# Side-chain swaps in a minibinder against a Bacillota AAA domain-containing protein

The target was an AAA domain-containing protein from Bacillota.

Target sequence: MPVKIKVICGFPGSGKTSYIKEHINFKRDIVYDYDELANTISLMPRHTENKGIHPYLSDILKNMIKRAKNDKKIDCFWIIRTVPDQMFVNLLNGFDVEYFFINKTVFECLEQIQSDPNRKDSDKNWYSLLMGLQSELMKGAFEICQFIN

Starting minibinder: SKFDYLIQKFLYKLEGEFFEIAEEFGVTPEDFKPLLKFALPQIKEIREELKRIKKDLDEEEKEEIRRFIMKDFKENLKEFVKKMLKKRQ

The predicted pose of the binder on its target:
Amino acid sequence: MPVKIKVICGFPGSGKTSYIKEHINFKRDIVYDYDELANTISLMPRHTENKGIHPYLSDILKNMIKRAKNDKKIDCFWIIRTVPDQMFVNLLNGFDVEYFFINKTVFECLEQIQSDPNRKDSDKNWYSLLMGLQSELMKGAFEICQFIN
Amino acid sequence: SKFDYLIQKFLYKLEGEFFEIAEEFGVTPEDFKPLLKFALPQIKEIREELKRIKKDLDEEEKEEIRRFIMKDFKENLKEFVKKMLKKRQ
């Protein structure tokens, strides 16, 4: 059976990874999670940024998609994606793809981030990032998504 | 569900108004934490109030309730921001 792709969208702090962990079949599925892979390939400290890794992570995603096209061993390919823009959607042409958005607002995500020891001391400007994603949502960036809890 | 999506879309609009008001009054990042602490309980209560809107109301009546909720939220937020900034003087 061909690989099914499930794209999990949502704001930072919405619980995308937790959602995947609750539904994944660890023996049959694979996951692309940009933040986890970035940490793995760079050993990046929480307060340090390595912008040079983005092309490598992009190549990893593209190679995983290419491999999945003819794969018969993997059931589901989970992809964490903040904004499923048209270029990303086009990369997945030919697959059976479902798009999901974790049903959390900016303020719910900020509350979770502020209560998370790994995130509250991060050098990221969560306020600015979430304001930008709010703008994208109001422009219809997530219209292809099924909203889930 | 489609109902949950409509509630969530309204809450995103409400949060957008929060950010517009904060920008209008020149709220800085240092002011964001107390402003969030003020707004978040109200947004949680608004979510519950939206869930309680009677299903037998027509869409125009439901929209009137939503407009009232939005107006009330904006007025309360503006009052809080003005008070917070006056304290800074």

All structures and outcomes here were computed rather than measured, so experiments might show something different.

## Round 1: Y12H and A39D

Swapping Y12H into the binder's first helix and A39D into its second reduced predicted binding. In the starting design, Y12 hydrogen-bonded to the backbone of target K104 and lay against T105, Q134 and L137, while binder A39 touched target F107. The variant could not be placed reliably. A smaller, more polar ring or a charge beside F107 could have been responsible. The starting design remained the parent.

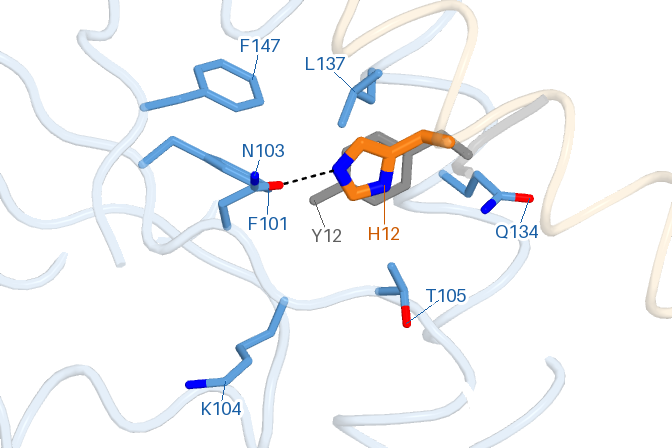
Y12H, with the old side chain in gray, the new one in orange, and target residues including K104, T105, Q134 and L137 in blue. Throughout, dashed lines are the polar contacts of just the one model drawn; the discussion ignores those that don't recur across predictions.

## Round 2: E15N

E15N, in the first helix, underperformed the parent in silico. Binder E15 had hydrogen-bonded to target T105 and to the backbone of V106 and F107, where a target helix begins. Exposed backbone amides at the start of a helix suit a carboxylate. Asparagine, shorter and neutral, probably could not do the same job, and no dependable complex emerged.

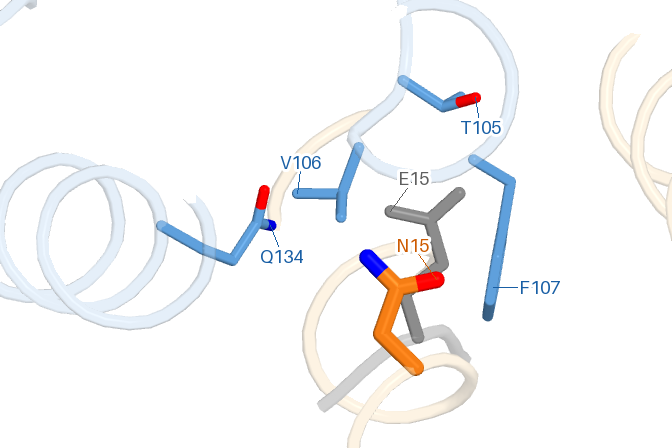
E15N beside target T105, V106, F107 and Q134.

## Round 3: E15L and F18L

The first-helix pair E15L and F18L scored below the parent. Leucine's side chain cannot make the hydrogen bonds of E15, and the second swap removed a ring that had rested on target F107. The variant's placement was uncertain, and the two effects could not be separated.

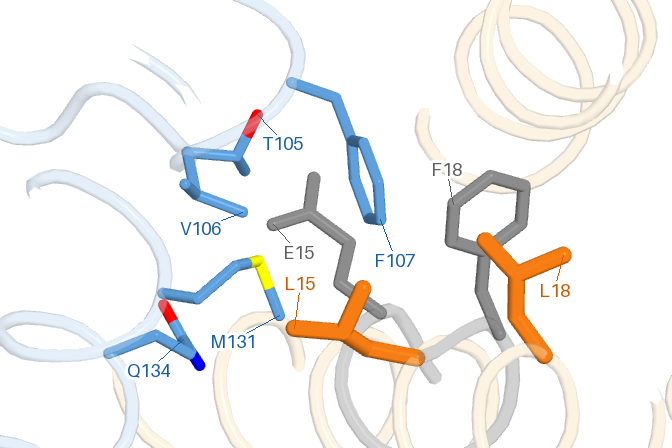
E15L and F18L near target T105, V106, F107 and M131.

## Round 4: Y12R

Y12R alone brought a predicted loss. No clear binding geometry was found, so arginine's contacts were unknown. Tyrosine had occupied a partly hydrophobic patch that included target L137, which plausibly suited a ring better than a flexible, charged chain.

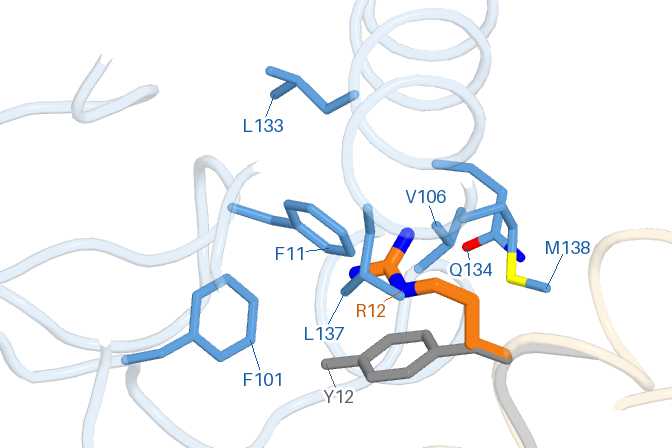
Y12R laid onto the parent's pose, near target F11, Q134, L137 and M138.

## Round 5: Q8F and G16Q

With Q8F and G16Q in the first helix, the design was predicted to bind better. Binder Q8 had hydrogen-bonded to the backbone of target N103 and touched F147. Phenylalanine instead settled among target F11, F101, F142 and F147, also meeting K104 and T105. Position 16 only grazed target Q134 before and after, so filling the aromatic pocket was the likelier cause, though it was not tested alone. Both swaps were carried forward.

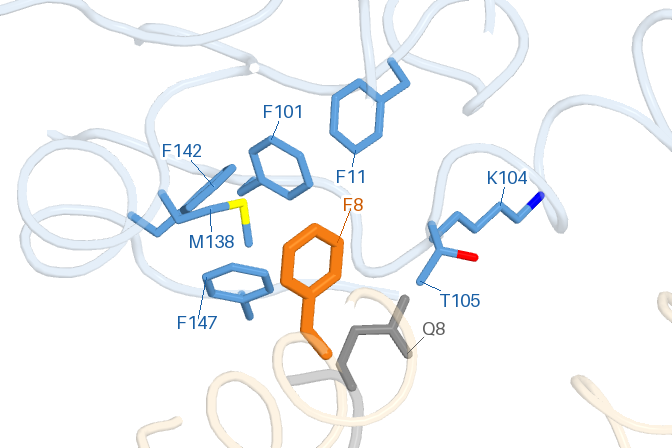
Q8F among target F11, F101, F142 and F147.

## Round 6: Y12L and F18L

Y12L with F18L left predicted binding essentially unchanged. In this parent, Y12 hydrogen-bonded to the backbone of target Q134 and touched M138, whereas leucine met target F11 and L137. Binder L18 kept the contact with target F107. New hydrophobic contacts may have offset those given up. Neither swap was kept.

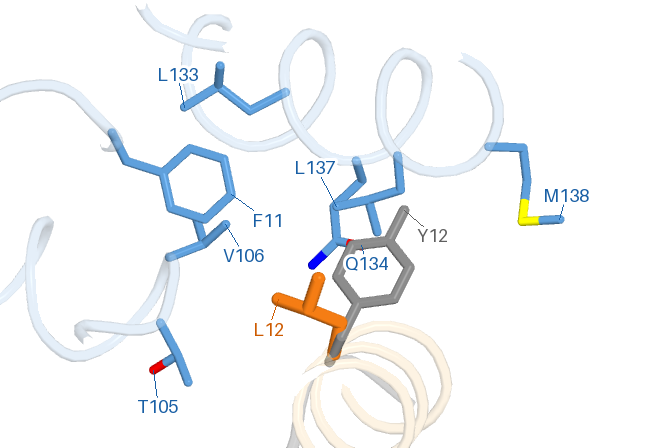
Y12L beside target F11, Q134, L137 and M138.

## Round 7: Y12W

Y12W outperformed the parent in silico. Tryptophan replaced tyrosine's backbone hydrogen bond with another bond to target Q134, kept the contact with M138, and extended to L137 and F142. Set beside the histidine, arginine and leucine variants, this suggested a patch that tolerated a hydrophobic side chain and favored a broad ring. W12 became part of the parent.

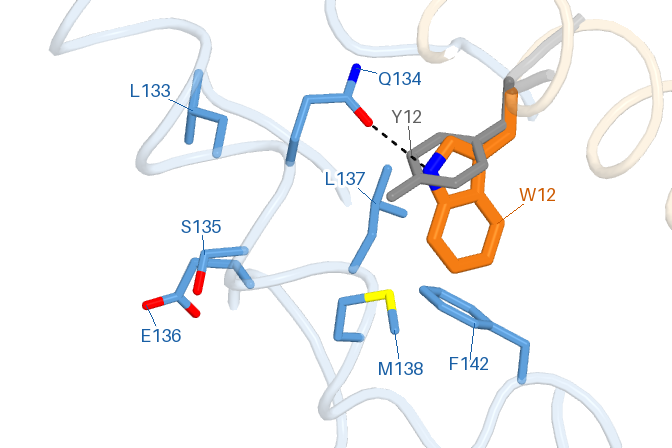
Y12W with target Q134, L137, M138 and F142.

## Round 8: Y5K and I43Y

Y5K in the first helix and I43Y in the second together improved predicted binding. Like Y5, K5 lay along target F142 and F147, but it also hydrogen-bonded to the backbone of F142, E143 and C145. Lysine offers both a nonpolar stem and an amine suited to backbone carbonyls. Binder Y43 retained isoleucine's contact with target F107 and added a hydrogen bond to T105. Either swap could have helped, and both were kept.

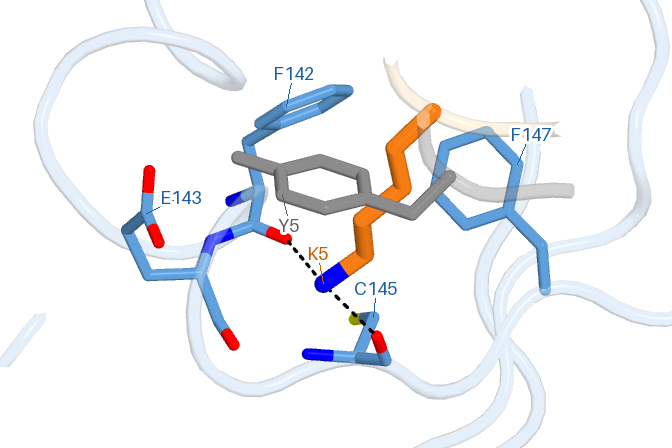
Y5K beside target F142, E143, C145 and F147.

## Round 9: D4L and Q16N

The first-helix swaps D4L and Q16N scored far below the parent. Binder D4 had only brushed target N103, F147 and N149, and binder Q16 had scarcely reached target M131. The variant had no trustworthy docked structure, and such light contacts did not explain so large a loss.

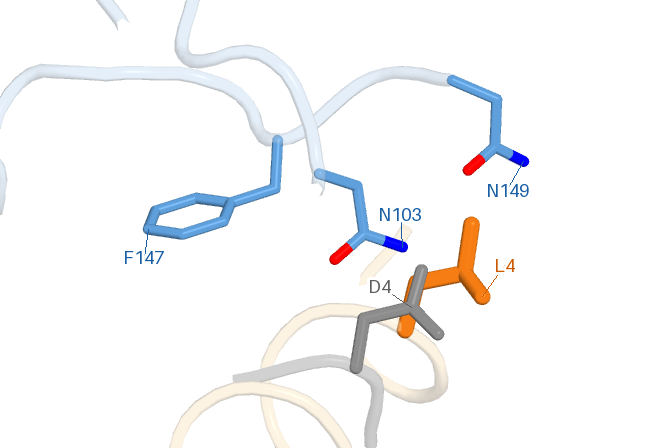
D4L near target N103, F147 and N149.

## Round 10: A39L

A39L, in the second helix, was predicted to bind worse. Alanine and leucine both made only glancing contact with target F107, so the extra bulk gained no packing. Binder F32 also lost touch with target D123, but the cause of the decline was unclear.

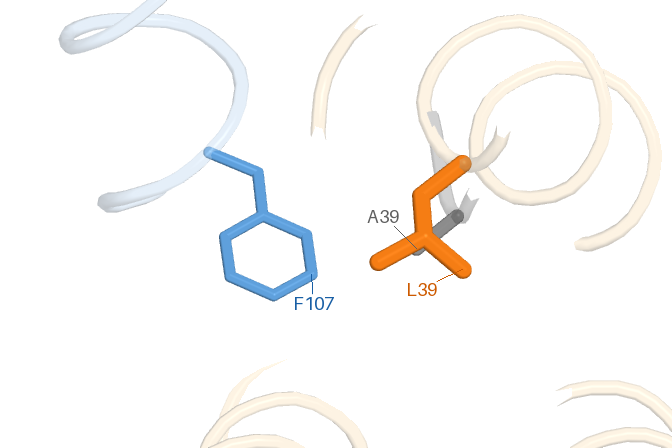
A39L next to target F107.

## Round 11: F32L and Y43R

Combining F32L and Y43R in the second helix produced a large predicted loss. Binder F32 had pressed against target D123, K124 and Y127, whereas leucine held no lasting contact. Binder R43 stayed on target F107 and formed a salt bridge with E108, but lacked tyrosine's hydrogen bond to T105. The new charge pair apparently did not make up for the losses.

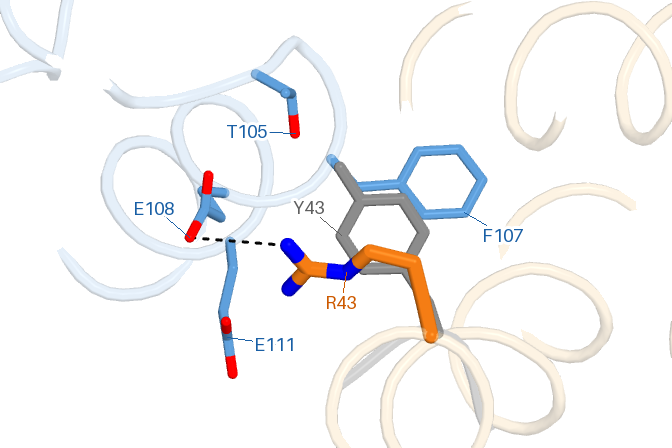
Y43R with target T105, F107, E108 and E111.

## Round 12: D4E and Y43R

Paired with D4E, Y43R again underperformed by a wide margin in silico. Binder E4 made firmer contact with target F147 than D4 had, and binder R43 both hydrogen-bonded to target T105 and paired with E108. Elsewhere, binder K5 lost its bond to the target F142 backbone, and binder F8 lost target L137 and M138. The shared Y43R was a reasonable suspect, though never isolated. An added salt bridge did not guarantee a predicted gain.

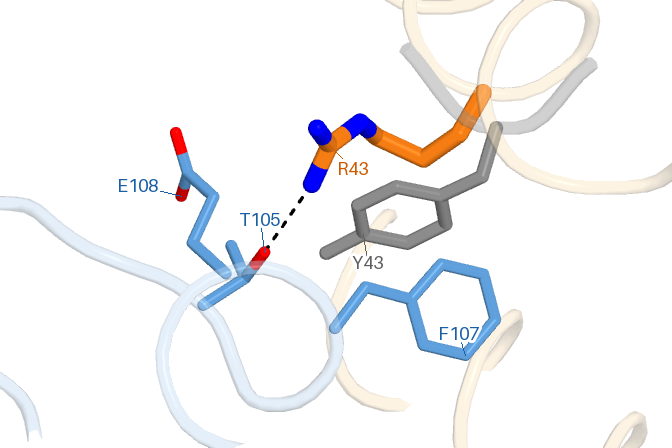
Y43R beside target T105, F107 and E108.

## Round 13: E15Y

E15Y sharply reduced predicted binding. The variant found no convincing position on the target. As with asparagine and leucine, the likely problem was losing the carboxylate that engaged target T105 and the V106 and F107 backbone, here perhaps compounded by the ring's bulk.

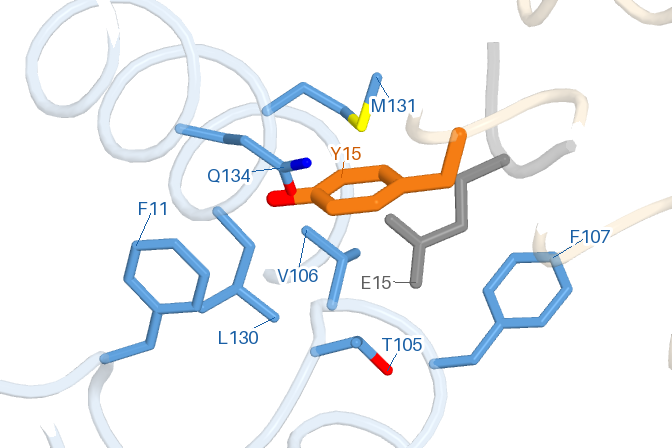
E15Y laid onto the parent's pose, near target T105, V106, F107 and M131.

## Round 14: F32H

The F32H variant scored below the parent. Histidine still touched target Y127, but gave up phenylalanine's contacts with D123 and K124. Along with the earlier leucine, this suggested that position 32 needed a large hydrophobic ring to span the patch.

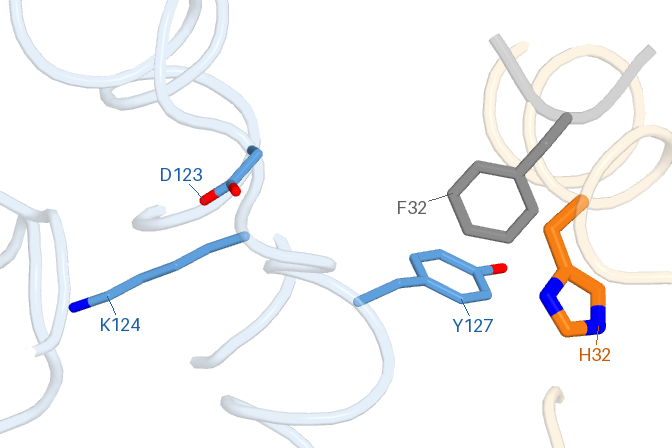
F32H with target D123, K124 and Y127.

## Round 15: K33S

K33S, in the second helix, gave a predicted gain and was carried forward. Lysine had skimmed target Q114 and D123, serine skimmed only Q114, and binder F32 lost its contact with target D123. These contacts did not account for the improvement, although a small side chain may have fitted this edge more easily.

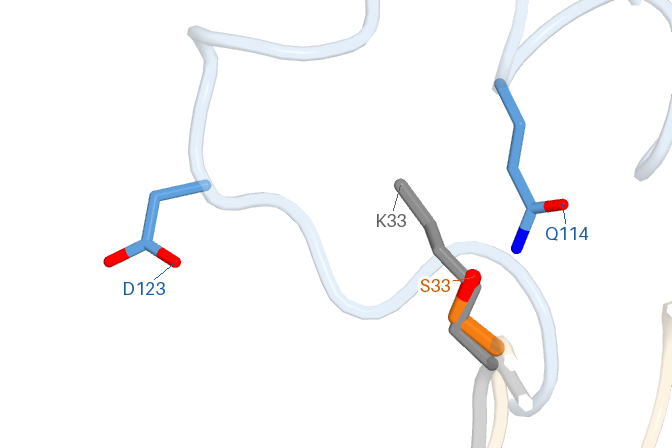
K33S near target Q114 and D123.

## Round 16: F19G

F19G, in the first helix, scored above the parent and replaced it. Binder F19 had contacted target F107, Y127 and M131. With the ring gone, the binder backbone at G19 and E15 hydrogen-bonded to target Y127, and binder W12 reached target M131, although W12 and E15 lost their bonds to target Q134. Glycine usually destabilizes a helix, but here it may have made room for a closer fit.

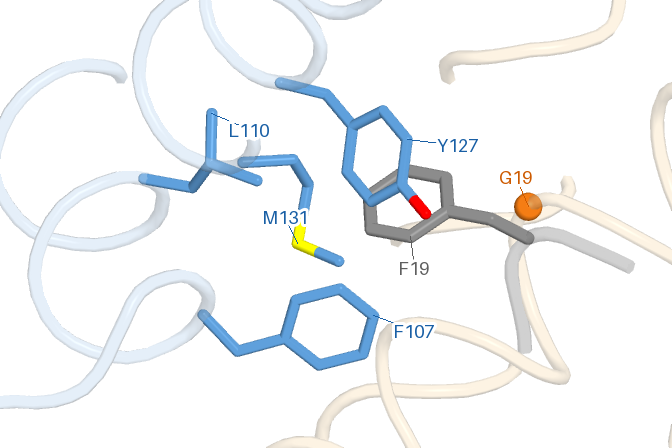
F19G beside target F107, L110, Y127 and M131.

## Round 17: S33L

S33L was predicted to bind worse and was not kept. In the latest parent, S33 hydrogen-bonded to target D123, whereas leucine merely brushed Q114 and D123. Binder F8 also traded some contacts in its pocket. Since both lysine and leucine fared worse than serine, a small polar residue seemed to suit this position.

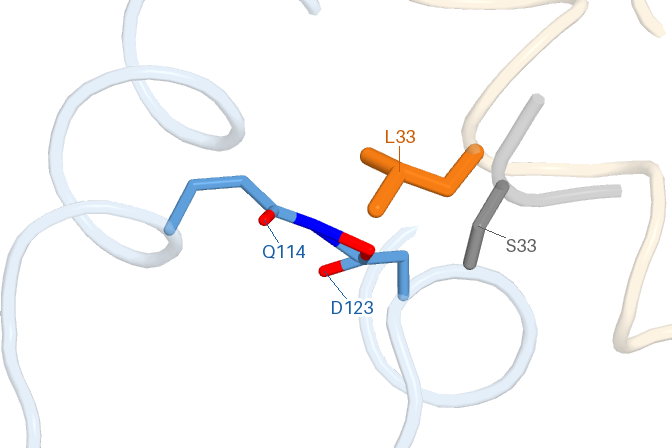
S33L near target Q114 and D123.

## The resulting design

The best design came from round 16. It carried Y5K, Q8F, Y12W, G16Q, F19G, K33S and I43Y, scored far above the starting design, and had a confidently predicted interface.

Final sequence: SKFDKLIFKFLWKLEQEFGEIAEEFGVTPEDFSPLLKFALPQYKEIREELKRIKKDLDEEEKEEIRRFIMKDFKENLKEFVKKMLKKRQ

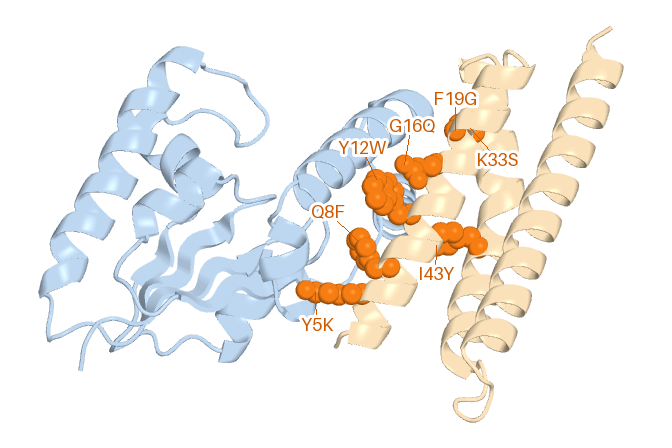
The whole final complex, with the target in pale blue, the binder in pale orange, and side chains that differ from the start as orange spheres.

## What this target wants from a binder

On the binder's first helix, the predictions favored glutamate at 15, hydrogen-bonded to target T105 and the backbone of V106 and F107. They also favored tryptophan at 12, against target M131, Q134 and M138, and glycine at 19, leaving room for target Y127. Phenylalanine at 8 filled the target's aromatic pocket and lysine at 5 reached the nearby backbone, though each arrived with a second swap.

On the second helix, the predictions favored phenylalanine at 32, across target D123, K124 and Y127, with serine at 33 and alanine at 39. Binder L36, L40 and Y43 joined F18 around target F107, and Y43, also introduced in a pair, hydrogen-bonded to target T105. Binder K44 and R47 formed salt bridges with target E111 and E108, respectively, but were never varied.

The predictions argued against replacing E15, putting arginine at 12, shrinking the ring at 32, or placing leucine at 33 or 39. Arginine at 43 and the combination of D4L and Q16N also looked unfavorable, on the weaker evidence of paired swaps.